# Designing a minibinder for the RRM domain of hnRNP L-like

The target is an RNA recognition motif (RRM) from human heterogeneous nuclear ribonucleoprotein L-like: NKVLLLSIQNPLYPITVDVLYTVCNPVGKVQRIVIFKRNGIQAMVEFESVLCAQKAKAALNGADIYAGCCTLKIEYARP

The starting design is a 79-residue minibinder: GKTIIVQIKEDKKGKKLLIVRMEEDGEKVEILVLDVGKFSEKELLREFSEFHDKYRRGYIPLSDKEKKRIVKIAMEKLN

Co-folded model of the target and the binder:
Amino acid sequence: NKVLLLSIQNPLYPITVDVLYTVCNPVGKVQRIVIFKRNGIQAMVEFESVLCAQKAKAALNGADIYAGCCTLKIEYARP
Amino acid sequence: GKTIIVQIKEDKKGKKLLIVRMEEDGEKVEILVLDVGKFSEKELLREFSEFHDKYRRGYIPLSDKEKKRIVKIAMEKLN
């Protein structure tokens, strides 16, 4: 599966598609992103390939977008 | 009440990015599609619609009319 579900923990600062693109694209080429915000912040990130998604999950799961907050919890997406 | 904002940005390599920001009743959805400068209007509609329909977890569904309007605005900004 080339789509990841990102859940943003402790989002003290705005999380936009620009921010996620900047974070994800260096570790796996991004094709499309959707962010949805209701009970927290989640995003679906579609990568160019399954390998790109695997590399991104391995590199970013558990990482903070900003120091001390906005922590990524990454799973493979289900539609 | 639904607010829709359509933006075109460039990444560092000159690739055109479509960003769509939607808000309705406190719910927010943001979508990013990479490399949209290469698409015809019909191709962009297909790409945007397929991602939105397949992987949307957002709370702001788009009608066919709304999707067409978003894509038309995007094409105007690309030209």

The site centers on a target β-strand running from Q31 to K37. The binder's third strand pairs with it through backbone hydrogen bonds, joining the two proteins' sheets. On one side, binder strands meet a target helix carrying V17, D18 and Y21. On the other, the binder's first helix and the following loop cover the target's sheet, including V3, R32, V34, F36 and M44.

All structures and binding outcomes here are computed, and none has been measured. Each variant makes one substitution in the current lead, the best design up to that point, and is compared with it.

## The paired strands and the target's helix

The first variant, K28E, changes the binder's third strand. K28 makes a backbone hydrogen bond with target K37 and rests against that residue. Predicted affinity rises, and K28E becomes part of the current lead. The glutamate keeps both contacts and adds a salt bridge to K37. Replacing a pair of positive charges with an attracting pair probably explains the gain, even though salt bridges disappear between binder R21 and target D18, and between binder E30 and target K37.

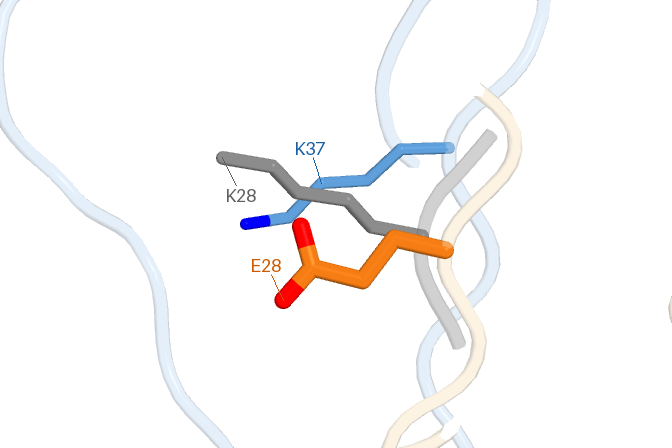
K28E beside target K37, with the old side chain in gray, the new one in orange and the target residue in blue. In every panel, a dashed line is a polar contact in that particular model; a bond that most other predictions lack is treated as absent in the text.

Next along the strand, V29A shortens a valine that only grazes target V34, I35 and F36. The prediction is essentially unchanged, so valine stays. Alanine retains a faint contact with I35, while binder Y59 picks up target V34. The valine side chain seems to contribute little to the interface.

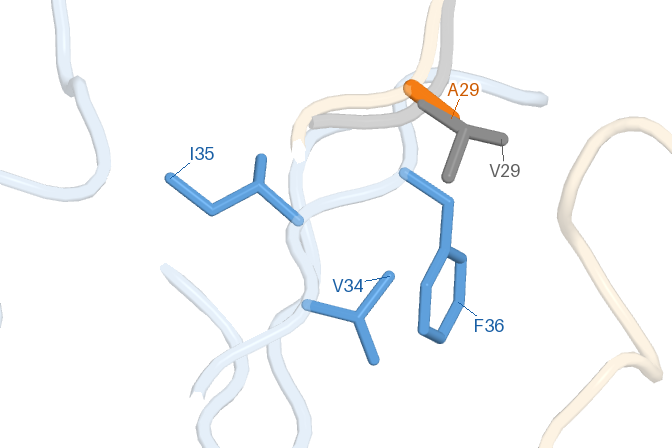
V29A with target V34, I35 and F36.

In the binder's first strand, D11 lies against target Y21 and hydrogen-bonds to it. The substitution D11F comes out behind in the prediction. Phenylalanine still touches the tyrosine, but its side chain cannot make the hydrogen bond, which suggests that a polar contact is worth more here than extra hydrophobic surface.

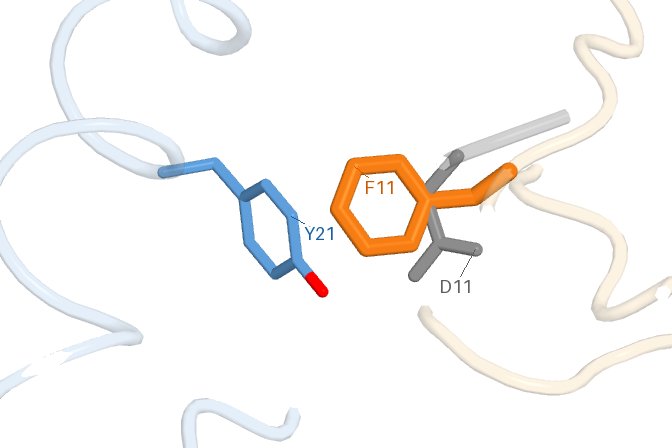
D11F next to target Y21.

D11E lengthens the same Y21 partner by one carbon and keeps its charge. This variant is level with the current lead by the score and is not adopted. Glutamate preserves both the packing and the hydrogen bond with target Y21, so the position appears to tolerate extra length when the polar contact survives.

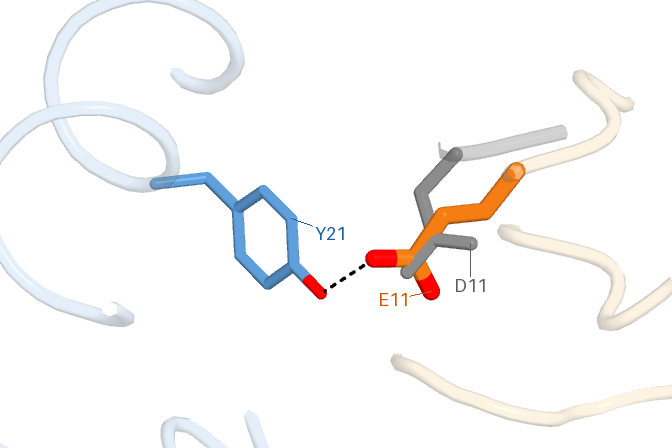
D11E next to target Y21.

Back on the third strand, E30F replaces a glutamate that touches target V17, hydrogen-bonds to its backbone and pairs, main chain to main chain, with target I35. The result is a predicted loss. Of these contacts only the I35 pairing remains, although binder L32, L34 and Y59 gain some packing. V17 lies at the start of a helix, where exposed backbone NH groups welcome a carboxylate, and the ring's inability to cap that helix is a likely cause.

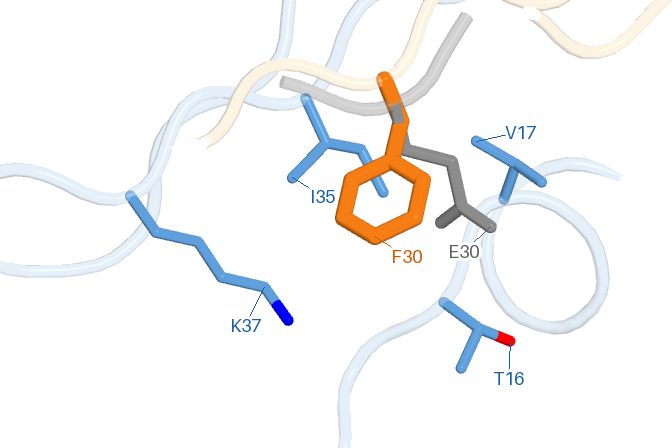
E30F among target T16, V17, I35 and K37.

Binder L32 pairs with the backbone of target I33 and sets its side chain against target V17 and Y21. With L32Y, predicted affinity falls. Tyrosine keeps the pairing and the V17 contact but packs against I33 in place of Y21, and binder E30 loses its hydrogen bond to V17. The larger ring may disturb the fit against the helix.

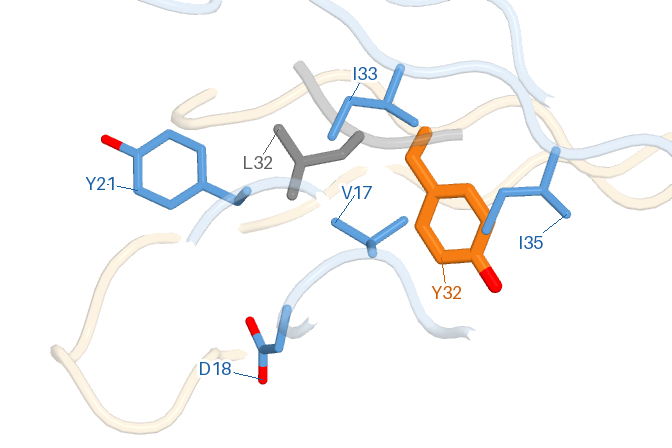
L32Y with target V17, D18, Y21, I33 and I35.

## The face of the target's sheet

Y55I puts a shorter, branched side chain in the binder's first helix, where Y55 reaches target V3 and M44. The variant is inferior by the score. Isoleucine settles on target V34 and F36 instead, and binder Y59 loses its own contact with F36. Hydrophobic character alone is apparently insufficient without the reach to V3 and M44.

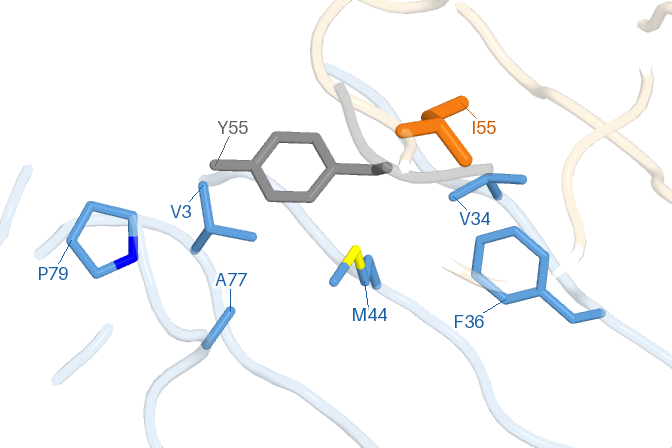
Y55I with target V3, V34, F36, M44, A77 and P79.

In the loop after that helix, Y59L replaces a tyrosine lying against target F36 and R38. Predicted affinity holds steady, and the current lead stands. Leucine only brushes target V34, F36 and R38. Several other contacts shift: binder V29 and E30 gain packing, while V33 and F51 lose some and L34 loses its backbone bond to target Q31. The tyrosine's contacts look dispensable, though these shifts blur the comparison.

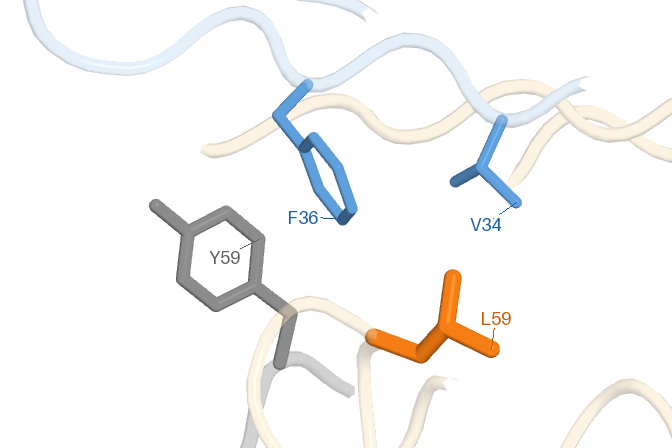
Y59L near target V34 and F36, with the old binder laid onto the new pose.

G58E adds a side chain at the neighboring loop position, where glycine makes only marginal contact with target R38. There is neither a predicted gain nor a loss, and glycine is retained. The glutamate lies against target F36 and M44, and binder R57 gains a backbone hydrogen bond with R38. The cost of placing a charge on a hydrophobic patch may cancel the added contact.

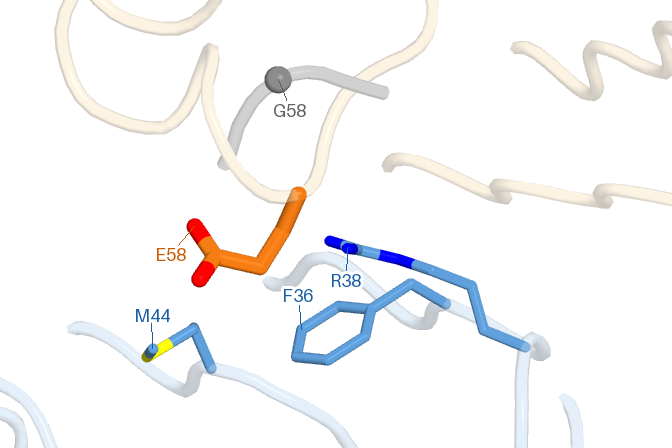
G58E near target F36, R38 and M44, with the old binder superimposed on the new pose.

Binder V33, on the third strand, leans on target R32. Enlarging it with V33Y is expected to reduce affinity. Tyrosine still meets R32, but binder F51 no longer touches target I33. Perhaps the bulky ring interferes with how the binder's helix sits beside the paired strands.

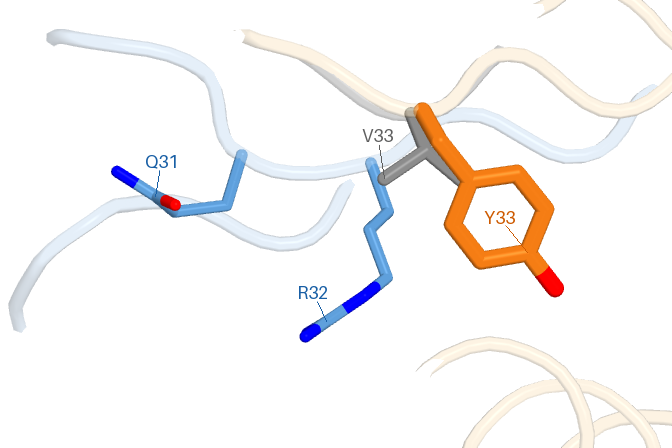
V33Y beside target Q31 and R32.

Y55M returns to the binder tyrosine that contacts target V3 and M44, this time with a flexible, unbranched side chain. The prediction is about even, so Y55 stays. Methionine reaches both partners and also touches target V34, supporting the idea that those contacts matter more than the aromatic ring itself.

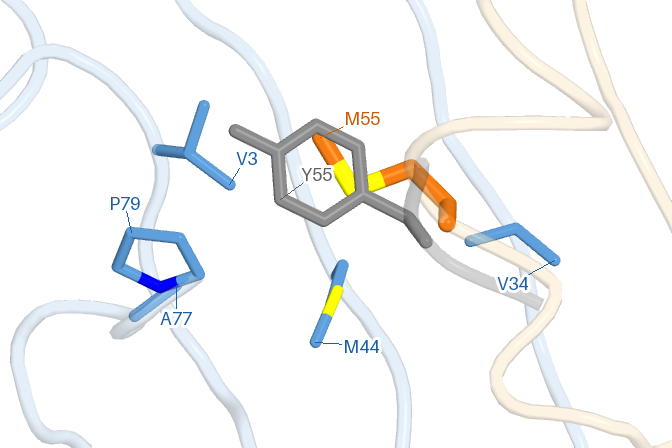
Y55M with target V3, V34, M44, A77 and P79.

Earlier in the same helix, E47R reverses a charge. Binder E47 forms a salt bridge and a backbone hydrogen bond with target R32. The variant shows a large predicted gain and becomes the current lead, now K28E/E47R. Arginine keeps the hydrogen bond but gives up the salt bridge, leaving its positive charge near R32, while binder E30 gains contact with target T16. These contacts do not explain the improvement, and simple charge pairing would suggest the opposite result.

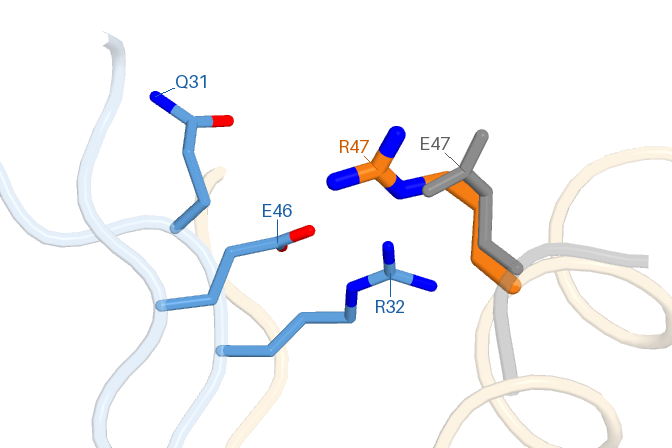
E47R with target Q31, R32 and E46.

## Along the third strand and its neighbors

I31V trims one carbon from the binder isoleucine that rests on target V34. The score hardly moves, and isoleucine is kept. Valine maintains the V34 contact, although binder E30 slips away from target T16. Both side chains are hydrophobic, β-branched and well suited to a strand, which probably makes them interchangeable here.

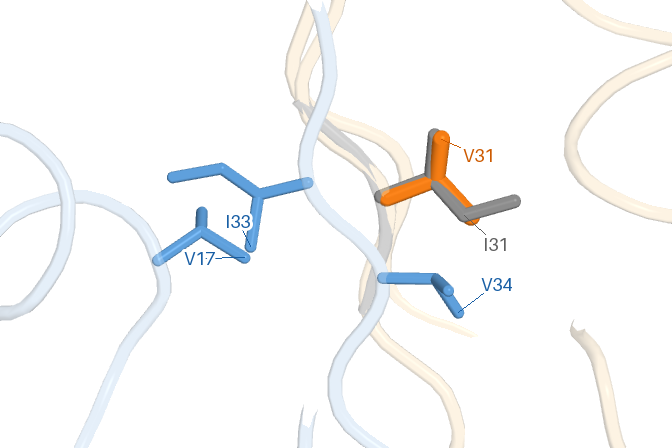
I31V with target V17, I33 and V34.

Binder E28 engages target K37 through packing, a salt bridge and a backbone hydrogen bond. With E28P, predicted affinity falls sharply. Proline is left scarcely in contact with K37, and binder E27 loses its salt bridge to target R38. Packing against target T16 and Q31 also goes. Proline has neither a charge nor a backbone NH to donate, so it likely unfastens this end of the strand pairing.

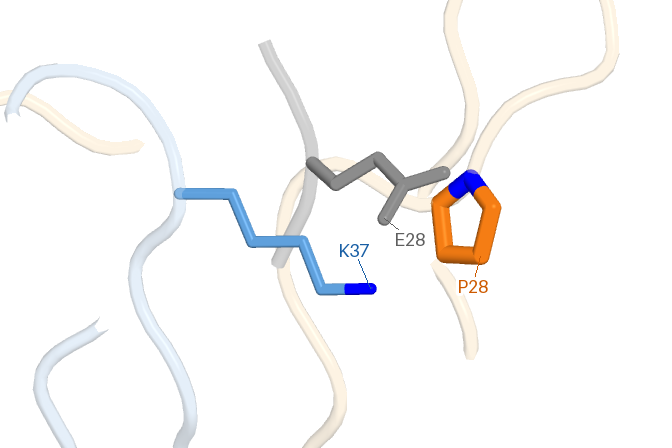
E28P beside target K37.

Y55M is now tried with R47 in place, again replacing a tyrosine that touches target V3 and M44. This time it comes out behind in the prediction. Methionine contacts target V34 but misses both original partners, while binder F51 loses target E46 and binder E30 loses target T16. Across the variants at position 55, predicted affinity holds when V3 and M44 stay covered and falls when they do not. Tyrosine seems the more dependable way to reach them.

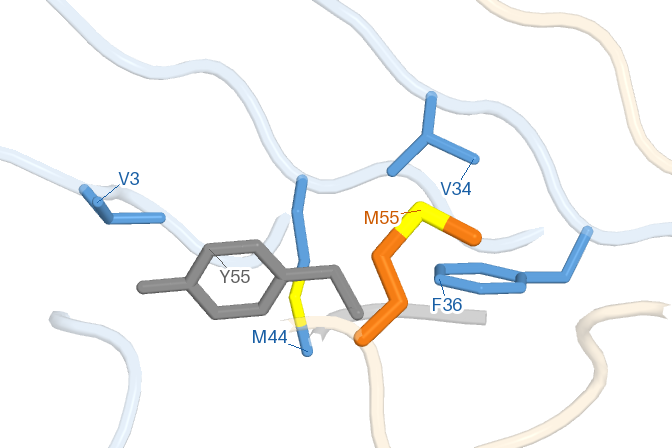
Y55M with target V3, V34, F36 and M44.

V33Q puts a longer, polar side chain where binder valine meets target R32. The variant is far inferior by the score. Glutamine still touches R32, but binder D11 and L17 both lose their packing against target Y21, and binder E30 parts from target T16. Since tyrosine also keeps the R32 contact and falls behind, compact, β-branched valine may matter mainly for holding the binder's strand in shape.

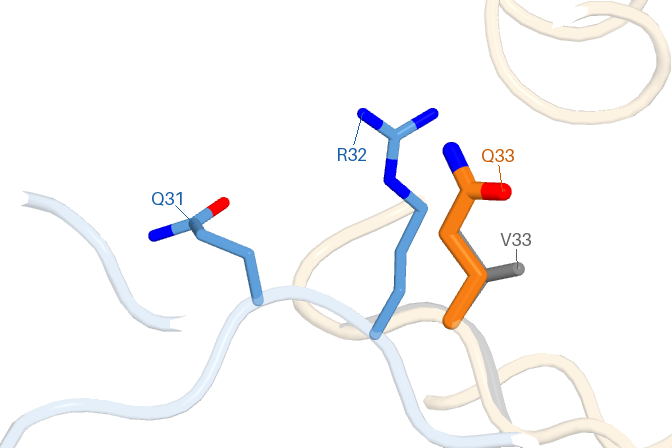
V33Q beside target Q31 and R32.

At the end of the pairing, binder L34 touches target Y21 and Q31 and makes a backbone hydrogen bond with Q31. Shortening it with L34A is expected to enhance affinity, and the substitution joins K28E/E47R in the current lead. Alanine retains both interactions with Q31 and lets go of Y21, while binder E27 stops packing against target R38. No new contact accounts for the gain, though a smaller side chain might let the strands settle with less crowding.

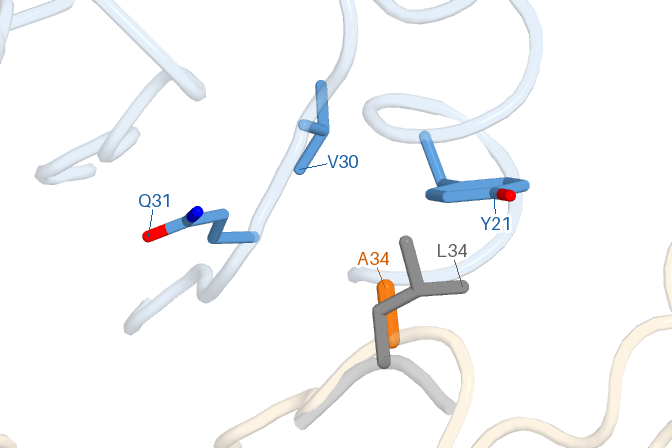
L34A with target Y21, V30 and Q31.

D11R reverses the charge of the first-strand aspartate that touches and hydrogen-bonds to target Y21. Predicted affinity is about the same, so aspartate remains. Arginine still lies against Y21 and trades that hydrogen bond for one to target T22, plus a salt bridge to target D18. Taken with D11E and D11F, this suggests that the position needs a polar link to the helix and that either charge can supply it.

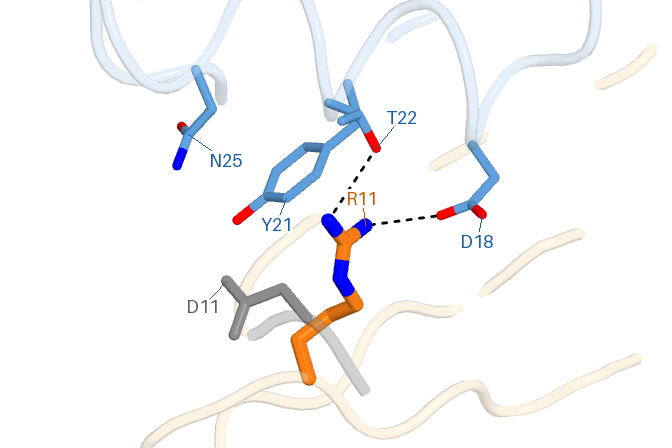
D11R with target D18, Y21, T22 and N25.

I31E introduces a carboxylate in the middle of the third strand, where binder isoleucine sits against target V34. The predicted loss is large. The variant cannot be placed reliably on the target, so its contacts are unknown. Given that valine is tolerated, the likely problem is burying a charge in a hydrophobic part of the interface.

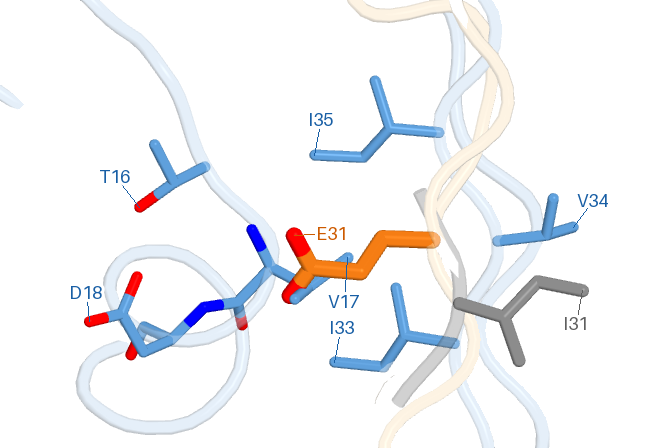
The I31E variant laid onto the earlier design's pose, with target T16, V17, D18, I33, V34 and I35.

## The whole interface

The best design overall carries K28E/L34A/E47R: GKTIIVQIKEDKKGKKLLIVRMEEDGEEVEILVADVGKFSEKELLRRFSEFHDKYRRGYIPLSDKEKKRIVKIAMEKLN

It comes out far ahead of the starting design in the prediction, and its interface is modelled with confidence.

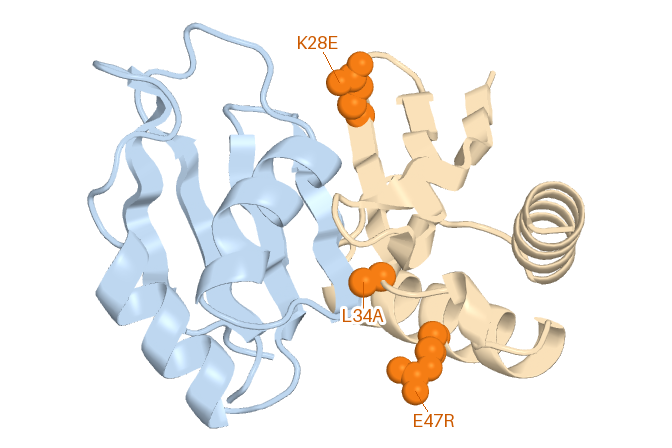
The final complex, with the target in pale blue, the binder in pale orange and the side chains that differ from the start as orange spheres.

The predictions favor a binder built around an intact strand pairing, with binder positions 28, 30, 32 and 34 bonded to the backbones of target K37, I35, I33 and Q31. Along that strand, they favor glutamate at 28 opposite target K37, glutamate at 30 at the start of the target's helix, leucine at 32 against target V17 and Y21, and alanine over leucine at 34. On the strand's other face, compact hydrophobic residues fare best: isoleucine or valine at 31 and valine at 33.

Around this core, the predictions favor a side chain at binder position 11 that can hydrogen-bond to the target's helix, and one at 55 that reaches target V3 and M44, most consistently tyrosine. They strongly prefer arginine to glutamate at 47, for reasons the contacts leave open. Binder positions 29, 58 and 59 each tolerate the substitution tried there.

The choices predicted to weaken binding are proline at 28, a negative charge at 31, glutamine at 33, a side chain at 55 that falls short of its partners, and bulky aromatic rings at 11, 30, 32 or 33.